Side-chain swaps in a minibinder for ribosomal protein bL21

The target is large ribosomal subunit protein bL21.

Target sequence: MYAIIEDGGRQYKVEEGQQLAIDYRDVAKGEKIEFGKVLAISDDSGLRTGKPTVDGASVSAEVLGVQLDKKLTVQKLRRRKNSRRKTGHRQMNTMVKIEKIG

Starting minibinder: GPHHYYQNPQFKKAFSILALELLEQEFDPEQQAELLQFILDTLAKIFKRNGKITPQTIREVRILLKREMRRVRQQ

The two are predicted to dock like this:
Amino acid sequence: MYAIIEDGGRQYKVEEGQQLAIDYRDVAKGEKIEFGKVLAISDDSGLRTGKPTVDGASVSAEVLGVQLDKKLTVQKLRRRKNSRRKTGHRQMNTMVKIEKIG
Amino acid sequence: GPHHYYQNPQFKKAFSILALELLEQEFDPEQQAELLQFILDTLAKIFKRNGKITPQTIREVRILLKREMRRVRQQ
């Protein structure tokens, strides 16, 4: 059993009990969220696809907390002429656990 | 009946693989729905002909999907 969802312009294949990192949301640990943009559902009755979304379908999840991604460090390989600058932005992700599909 | 292939585990898996590849591409919602249906119809045709979905089926449909995506974009 799986669903294909869209959140924040990204698509995910999810299954119940799966942990998923999504774009940061200001939502507290332990709270519930719903993904309303469901593009497809595979369950015991078969496979349903959206036109463009599956009507009446949602995916619920529980917020586990915030995770910082590994810093993206861009360092040019330089010969001599250049200063090296390391800049990094830690992208914040919200970790969730998929609870119910449908 | 038409529901038999929708319940097949390999069919469902093949759809998910190809759908995610399509969804990485930039299409408007109506084109996206058309191309998702194209994946379903193509997999169903192959399943009716061969009685199964294999990794080779996925590769074949991927080629057809890429061609169809190009056609849809040129409209």
């Amino acid at each position: 059993m799986y669903a294909i969802i869209e959140d924040g312009g990204r698509q995910y294949k999810v299954e119940e009990g799966q942990q998923l990192a999504i774009d940061y949301r200001d939502v507290a640990k332990g709270e519930k969220i719903e993904f309303g943009k469901v593009l497809a559902i595979s369950d015991d009755s078969g496979l349903r696809t959206g036109k463009p979304t599956v009507d009446g379908a949602s995916v619920s999840a529980e917020v586990l907390g915030v995770q910082l991604d590994k810093k993206l460090t861009v360092q040019k390989l330089r010969r001599r002429k250049n200063s090296r600058r390391k800049t990094g932005h830690r992208q914040m992700n919200t970790m969730v656990k998929i609870e119910k599909i449908g | 009946g038409p529901h038999h292939y929708y319940q097949n585990p390999q069919f469902k898996k093949a759809f998910s693989i190809l759908a995610l590849e399509l969804l990485e591409q930039e299409f408007d919602p109506e084109q996206q729905a058309e191309l998702l249906q194209f994946i379903l119809d193509t997999l169903a045709k192959i399943f009716k002909r061969n009685g199964k979905i294999t990794p080779q089926t996925i590769r074949e449909v991927r080629i057809l999907l890429k061609r169809e995506m190009r056609r849809v974009r040129q409209q």

All structures and binding effects here are computer predictions, not measurements.

1. The first variant pairs P29M with Q37Y, and is predicted to bind more weakly than the starting design, our initial baseline. Beforehand, in the binder's second helix, P29 rests on target P52 and Q37 has no steady partner. Afterward the model cannot place the binder reliably, so neither swap can be singled out. Both are dropped.

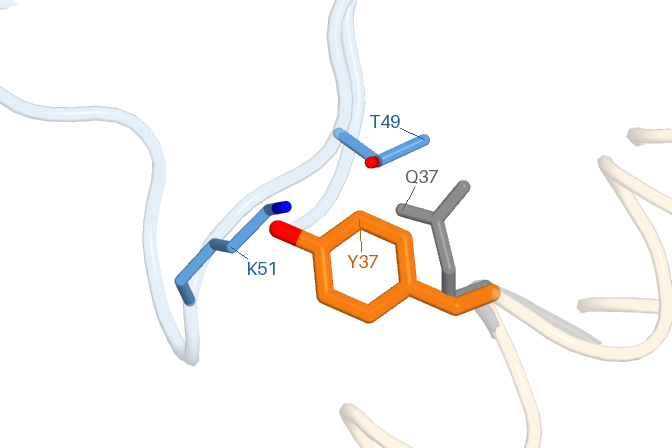
Q37Y overlaid on the earlier pose, with the old side chain gray, the new one orange, and target T49 and K51 blue. Dashes in these pictures mark polar contacts in a single prediction; only those that persist from model to model count as bonds in the text.

2. Per the model, Q32T probably boosts affinity greatly. In helix 2, glutamine only grazes target L39 and P52, whereas threonine packs against L39 and Q11 and hydrogen-bonds to Q11. Its short, branched side chain seems to fit better. Contacts shift elsewhere too, with binder Y6 gaining a backbone hydrogen bond to target L47. This becomes the baseline.

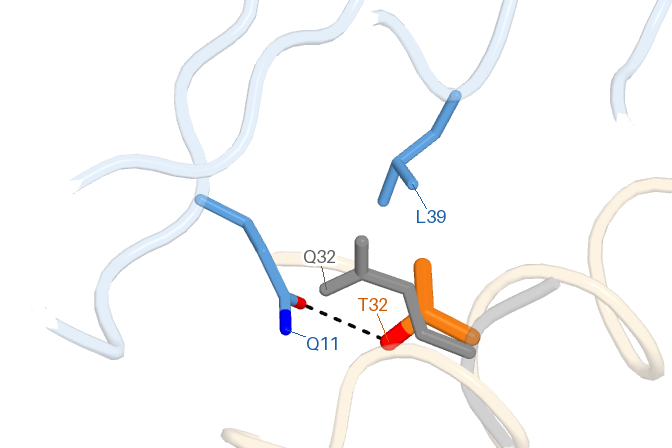
Q32T beside target Q11 and L39, with the old binder overlaid on the new pose.

3. F15R may render the binder far less potent than the baseline, the model suggests. From helix 1, F15 nestles among target Y2, A40, L47 and T49. With arginine no dependable pose emerges, plausibly because this largely nonpolar patch cannot accommodate a charge. F15 stays.

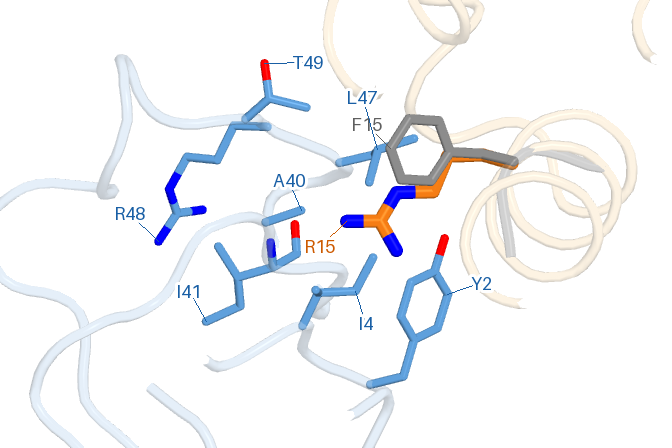
F15R overlaid on the earlier pose, near target Y2, A40, L47 and T49.

4. The Q7A form is predicted to grip the target less tightly. The binder's loop glutamine brushes target S45 and G46, while alanine brushes only G46, and binder K12 stops packing against G46. Even light contacts at the edge may contribute, and Q7 is kept.

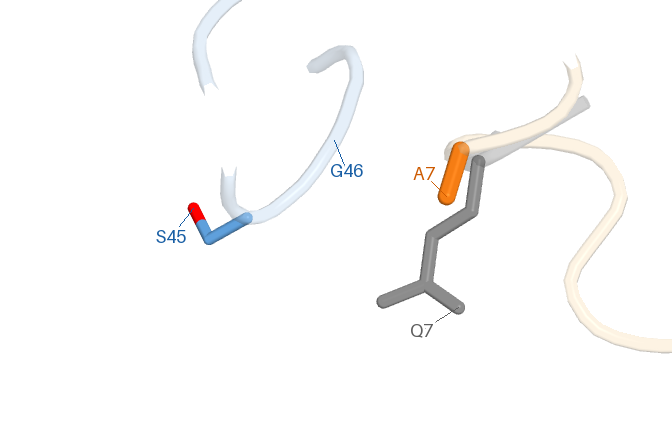
Q7A beside target S45 and G46.

5. Next comes L23Y, which is expected to bind far more weakly than the baseline. This helix 1 leucine lies against target I4, Q11, Y12 and K13. The tyrosine variant has no convincing placement, suggesting that its larger, polar-tipped ring does not fit there. Leucine remains.

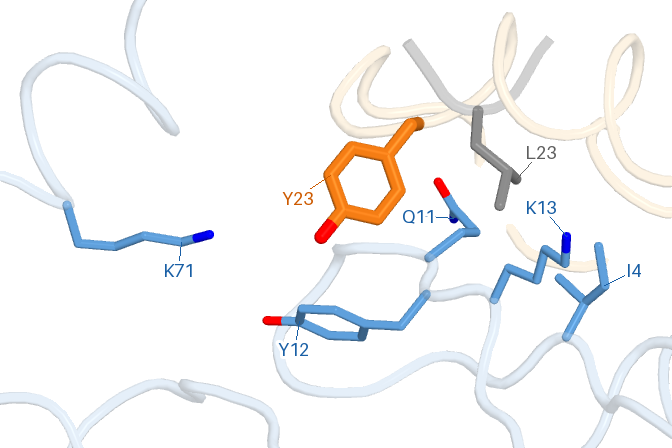
L23Y with target I4, Q11, Y12 and K13.

6. Per the model, F15S probably lowers affinity sharply. Serine merely skims target Y2, giving up the ring's packing across the patch. Binder K12 gains a salt bridge to target D44, but the hydrogen bonds from binder Y6 to target L47 and binder K12 to target Y2 disappear. New polar contacts apparently cannot replace the ring, so the baseline stands.

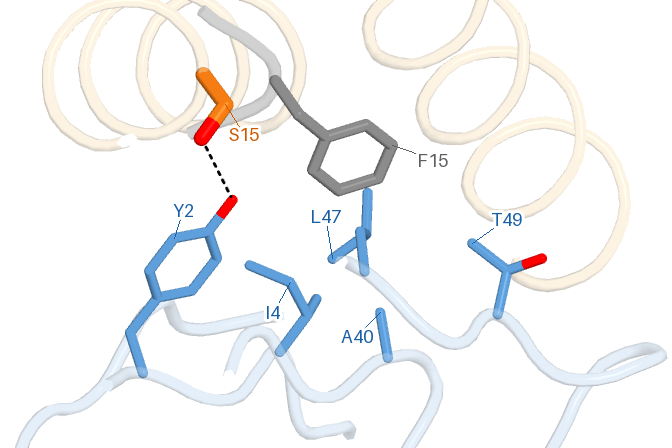
F15S among target Y2, I4, A40, L47 and T49.

7. D28T may make the binder less potent, according to the prediction. Old and new residues alike sit in the loop between the binder's helices and hardly reach target Q11, so the contacts do not explain the loss. D28 stays.

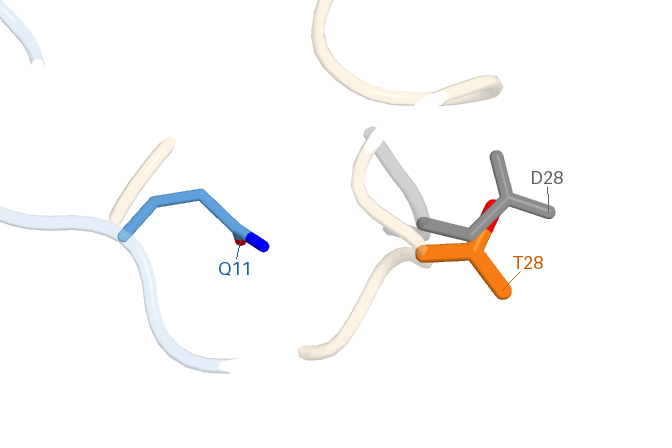
D28T near target Q11.

8. The P29I form grips the target more tightly in the model. In the baseline, proline packs only against target E6. Isoleucine keeps that contact and adds L39 and P52, so its branched hydrocarbon probably covers nonpolar surface that proline misses. P29I joins Q32T in the baseline.

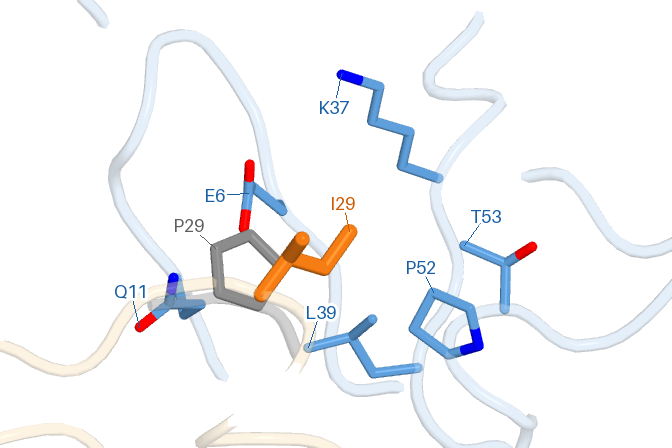
P29I with target E6, K37, L39 and P52.

9. A variant combining Y6W and D28S is predicted to bind more weakly than the baseline. Tryptophan preserves the backbone hydrogen bond to target L47, and serine, like aspartate, only grazes target Q11. These unchanged contacts neither explain the decline nor show which loop swap causes it. Neither is kept.

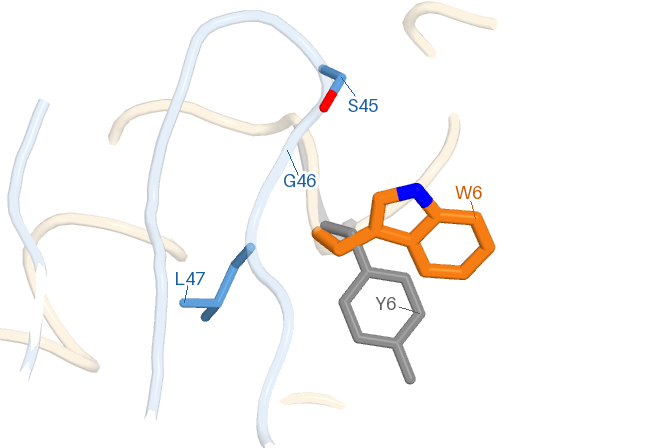
Y6W beside target S45, G46 and L47.

10. Per the model, F15M probably lowers affinity by a wide margin. Of the ring's partners on the target, methionine retains only L47, and binder Y6 again loses its backbone bond to that residue. Being hydrophobic seems insufficient here, and the broad, flat shape of phenylalanine likely matters too. The baseline holds.

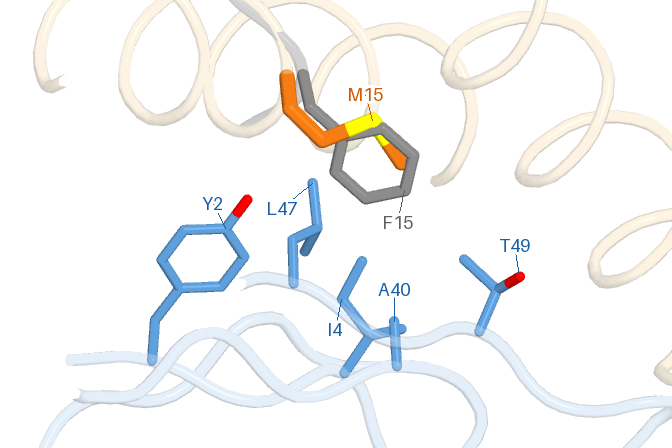
F15M among target Y2, I4, A40, L47 and T49.

11. Together, Y6W and I29H may leave the binder far less potent, by the model's estimate. Tryptophan adds packing on target L47, while histidine keeps isoleucine's partners and adds hydrogen bonds to target E6, so the contacts alone do not explain it. Burying a polar ring against target L39 and P52 could be costly, but neither swap is tested alone. Both are discarded.

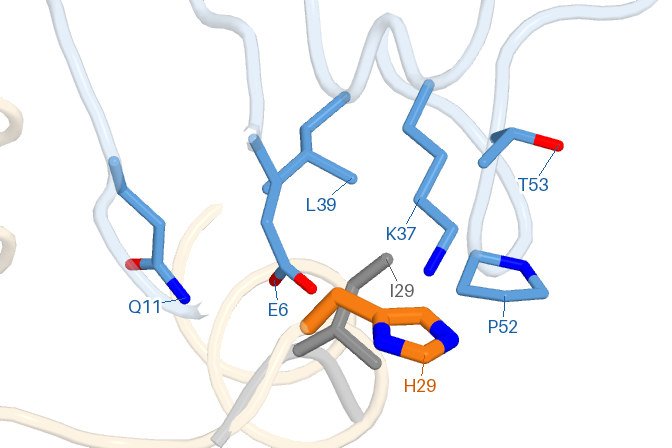
I29H with target E6, K37, L39 and P52.

12. The I29N form is computed to grip the target much less tightly. Asparagine hydrogen-bonds to target E6 and Q11 but lets go of L39 and P52, and binder T32 stops packing against target Q11. Nonpolar coverage appears to be worth more at this position than extra hydrogen bonds. I29 stays.

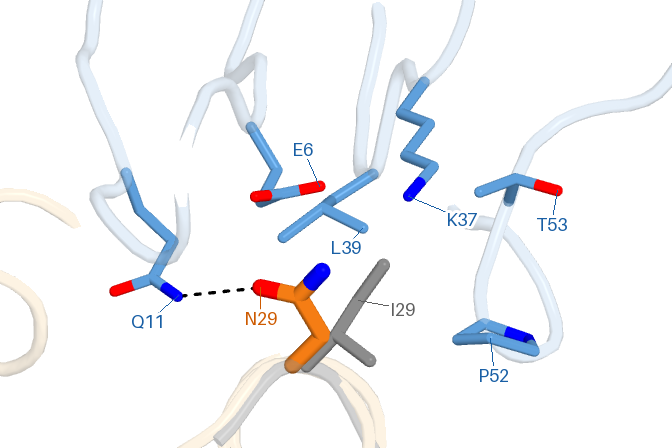
I29N with target E6, Q11, L39 and P52.

13. With Q37N and L40K, both in helix 2, the variant is predicted to bind more strongly than the baseline. Asparagine keeps the hydrogen bond that Q37 now makes to target T49 and adds one to the backbone of G50. Lysine retains leucine's contact with target L47, and also packs against and hydrogen-bonds to T49, as suits a hydrocarbon stem with a polar tip. Either swap or both could be responsible, and both enter the baseline.

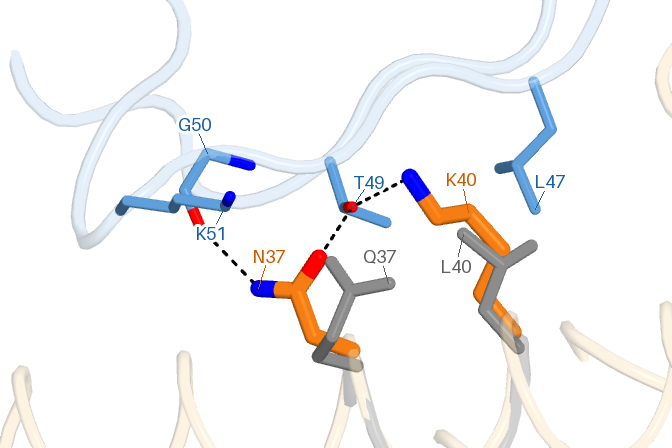
Q37N and L40K beside target L47, T49, G50 and K51.

14. Per the model, F27L probably leaves affinity about the same. Both versions of this binder loop residue make a backbone hydrogen bond to target Q11, which may be why exchanging the side chain matters little. The baseline keeps F27.

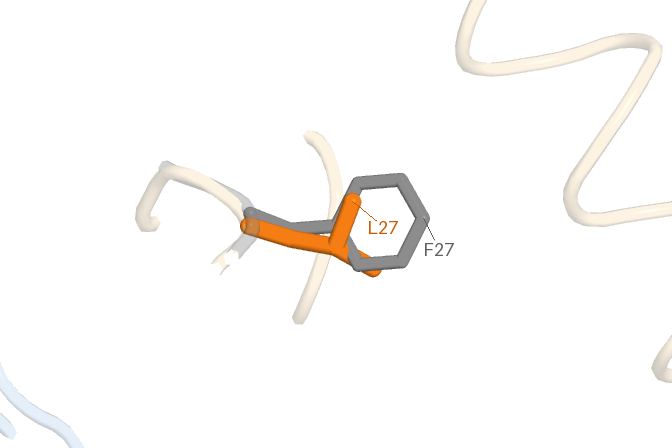
F27L, with no target residue close enough to be drawn.

15. L36A may render the binder much less potent, the prediction indicates. This helix 2 leucine presses against target I4 and L39, and with alanine the model finds no trustworthy pose. A lone methyl group probably leaves a gap over these hydrophobic residues. L36 is retained.

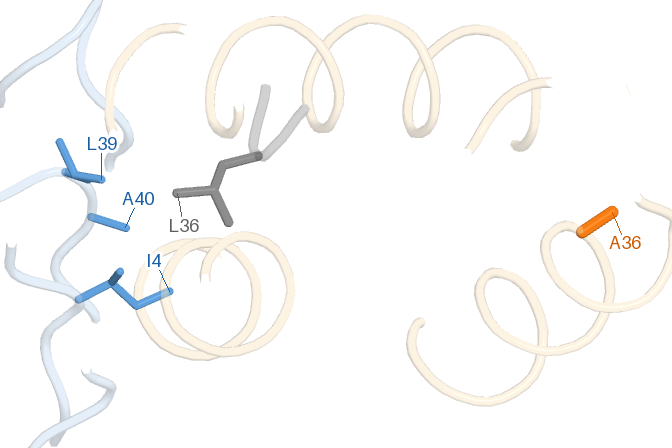
L36A overlaid on the earlier pose, near target I4, L39 and A40.

16. The form carrying S16V and N37G is expected to grip the target far less tightly. In helix 1, valine keeps serine's contact with target Y2 but loses K13. Glycine gives up the hydrogen bonds to target T49 and G50, and may also loosen helix 2. Binder F11, K12 and F27 lose contacts as well. The two effects cannot be separated, and neither swap is kept.

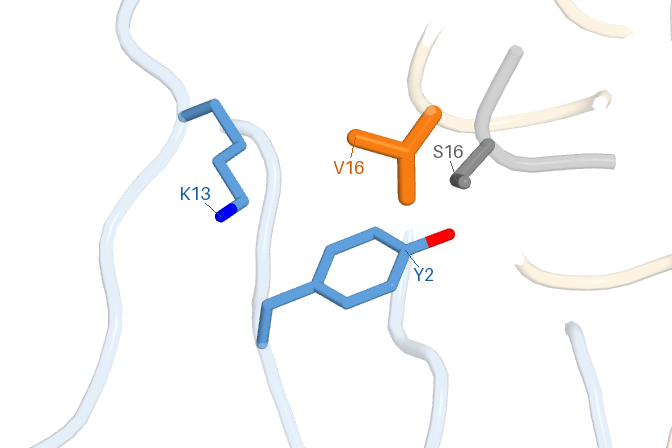
S16V beside target Y2 and K13.

17. The F15Y variant is predicted to bind more weakly than the baseline. Tyrosine holds on to target L47 and T49 but loses Y2 and A40, and binder F11 slips off target L47. The loss is milder than with arginine, serine or methionine, suggesting that the ring helps while the added hydroxyl fits poorly. F15 stays.

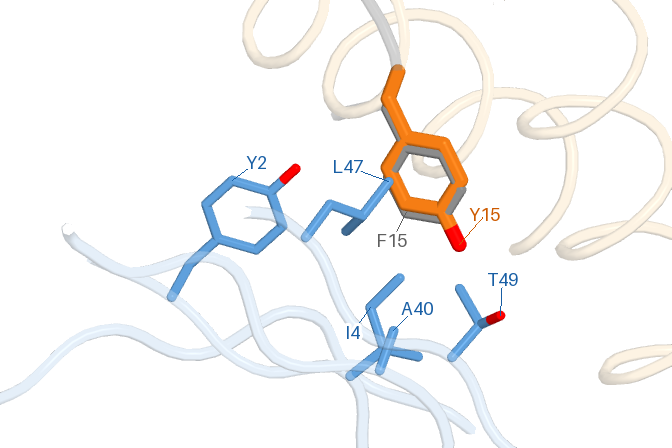
F15Y among target Y2, I4, A40, L47 and T49.

The best design overall is variant 13, carrying P29I, Q32T, Q37N and L40K. It is predicted to bind far more strongly than the start, and its interface is modelled with confidence.

Final minibinder: GPHHYYQNPQFKKAFSILALELLEQEFDIEQTAELLNFIKDTLAKIFKRNGKITPQTIREVRILLKREMRRVRQQ

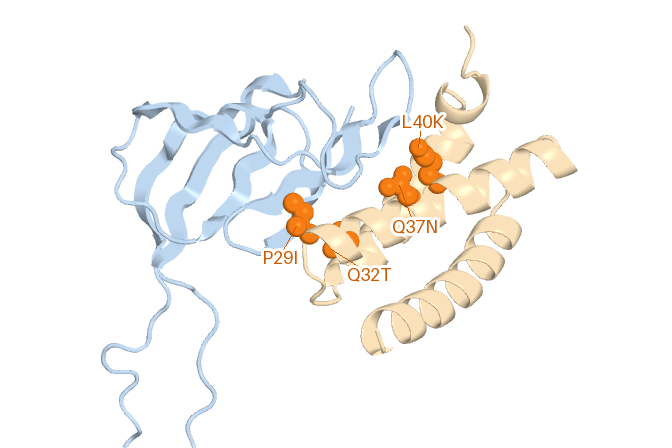
The final complex, with the target pale blue, the binder pale orange, and side chains that differ from the start as orange spheres.

The predictions favor a binder that covers the target's strands with closely fitting nonpolar side chains. That means phenylalanine at binder position 15 against target Y2, A40, L47 and T49, leucine at 23 against target I4 and Q11 to K13, and leucine at 36 against target I4 and L39. Isoleucine at 29 extends the coverage to target P52. A compact threonine at 32, packed against target Q11 and L39, brings the largest predicted gain, though its hydrogen bond is not seen in the final model.

Polar groups are favored near target T49 and G50, where binder N37 and K40 help as a pair. Binder Y6, K12 and F27 supply hydrogen bonds involving the backbone, and Q7 and D28 are worth keeping despite their peripheral positions.

The model disfavors charged, small, flexible or hydroxyl-bearing replacements at binder position 15, a bulky tyrosine at 23, a trimmed side chain at 36, and polar residues at 29, even when they add hydrogen bonds.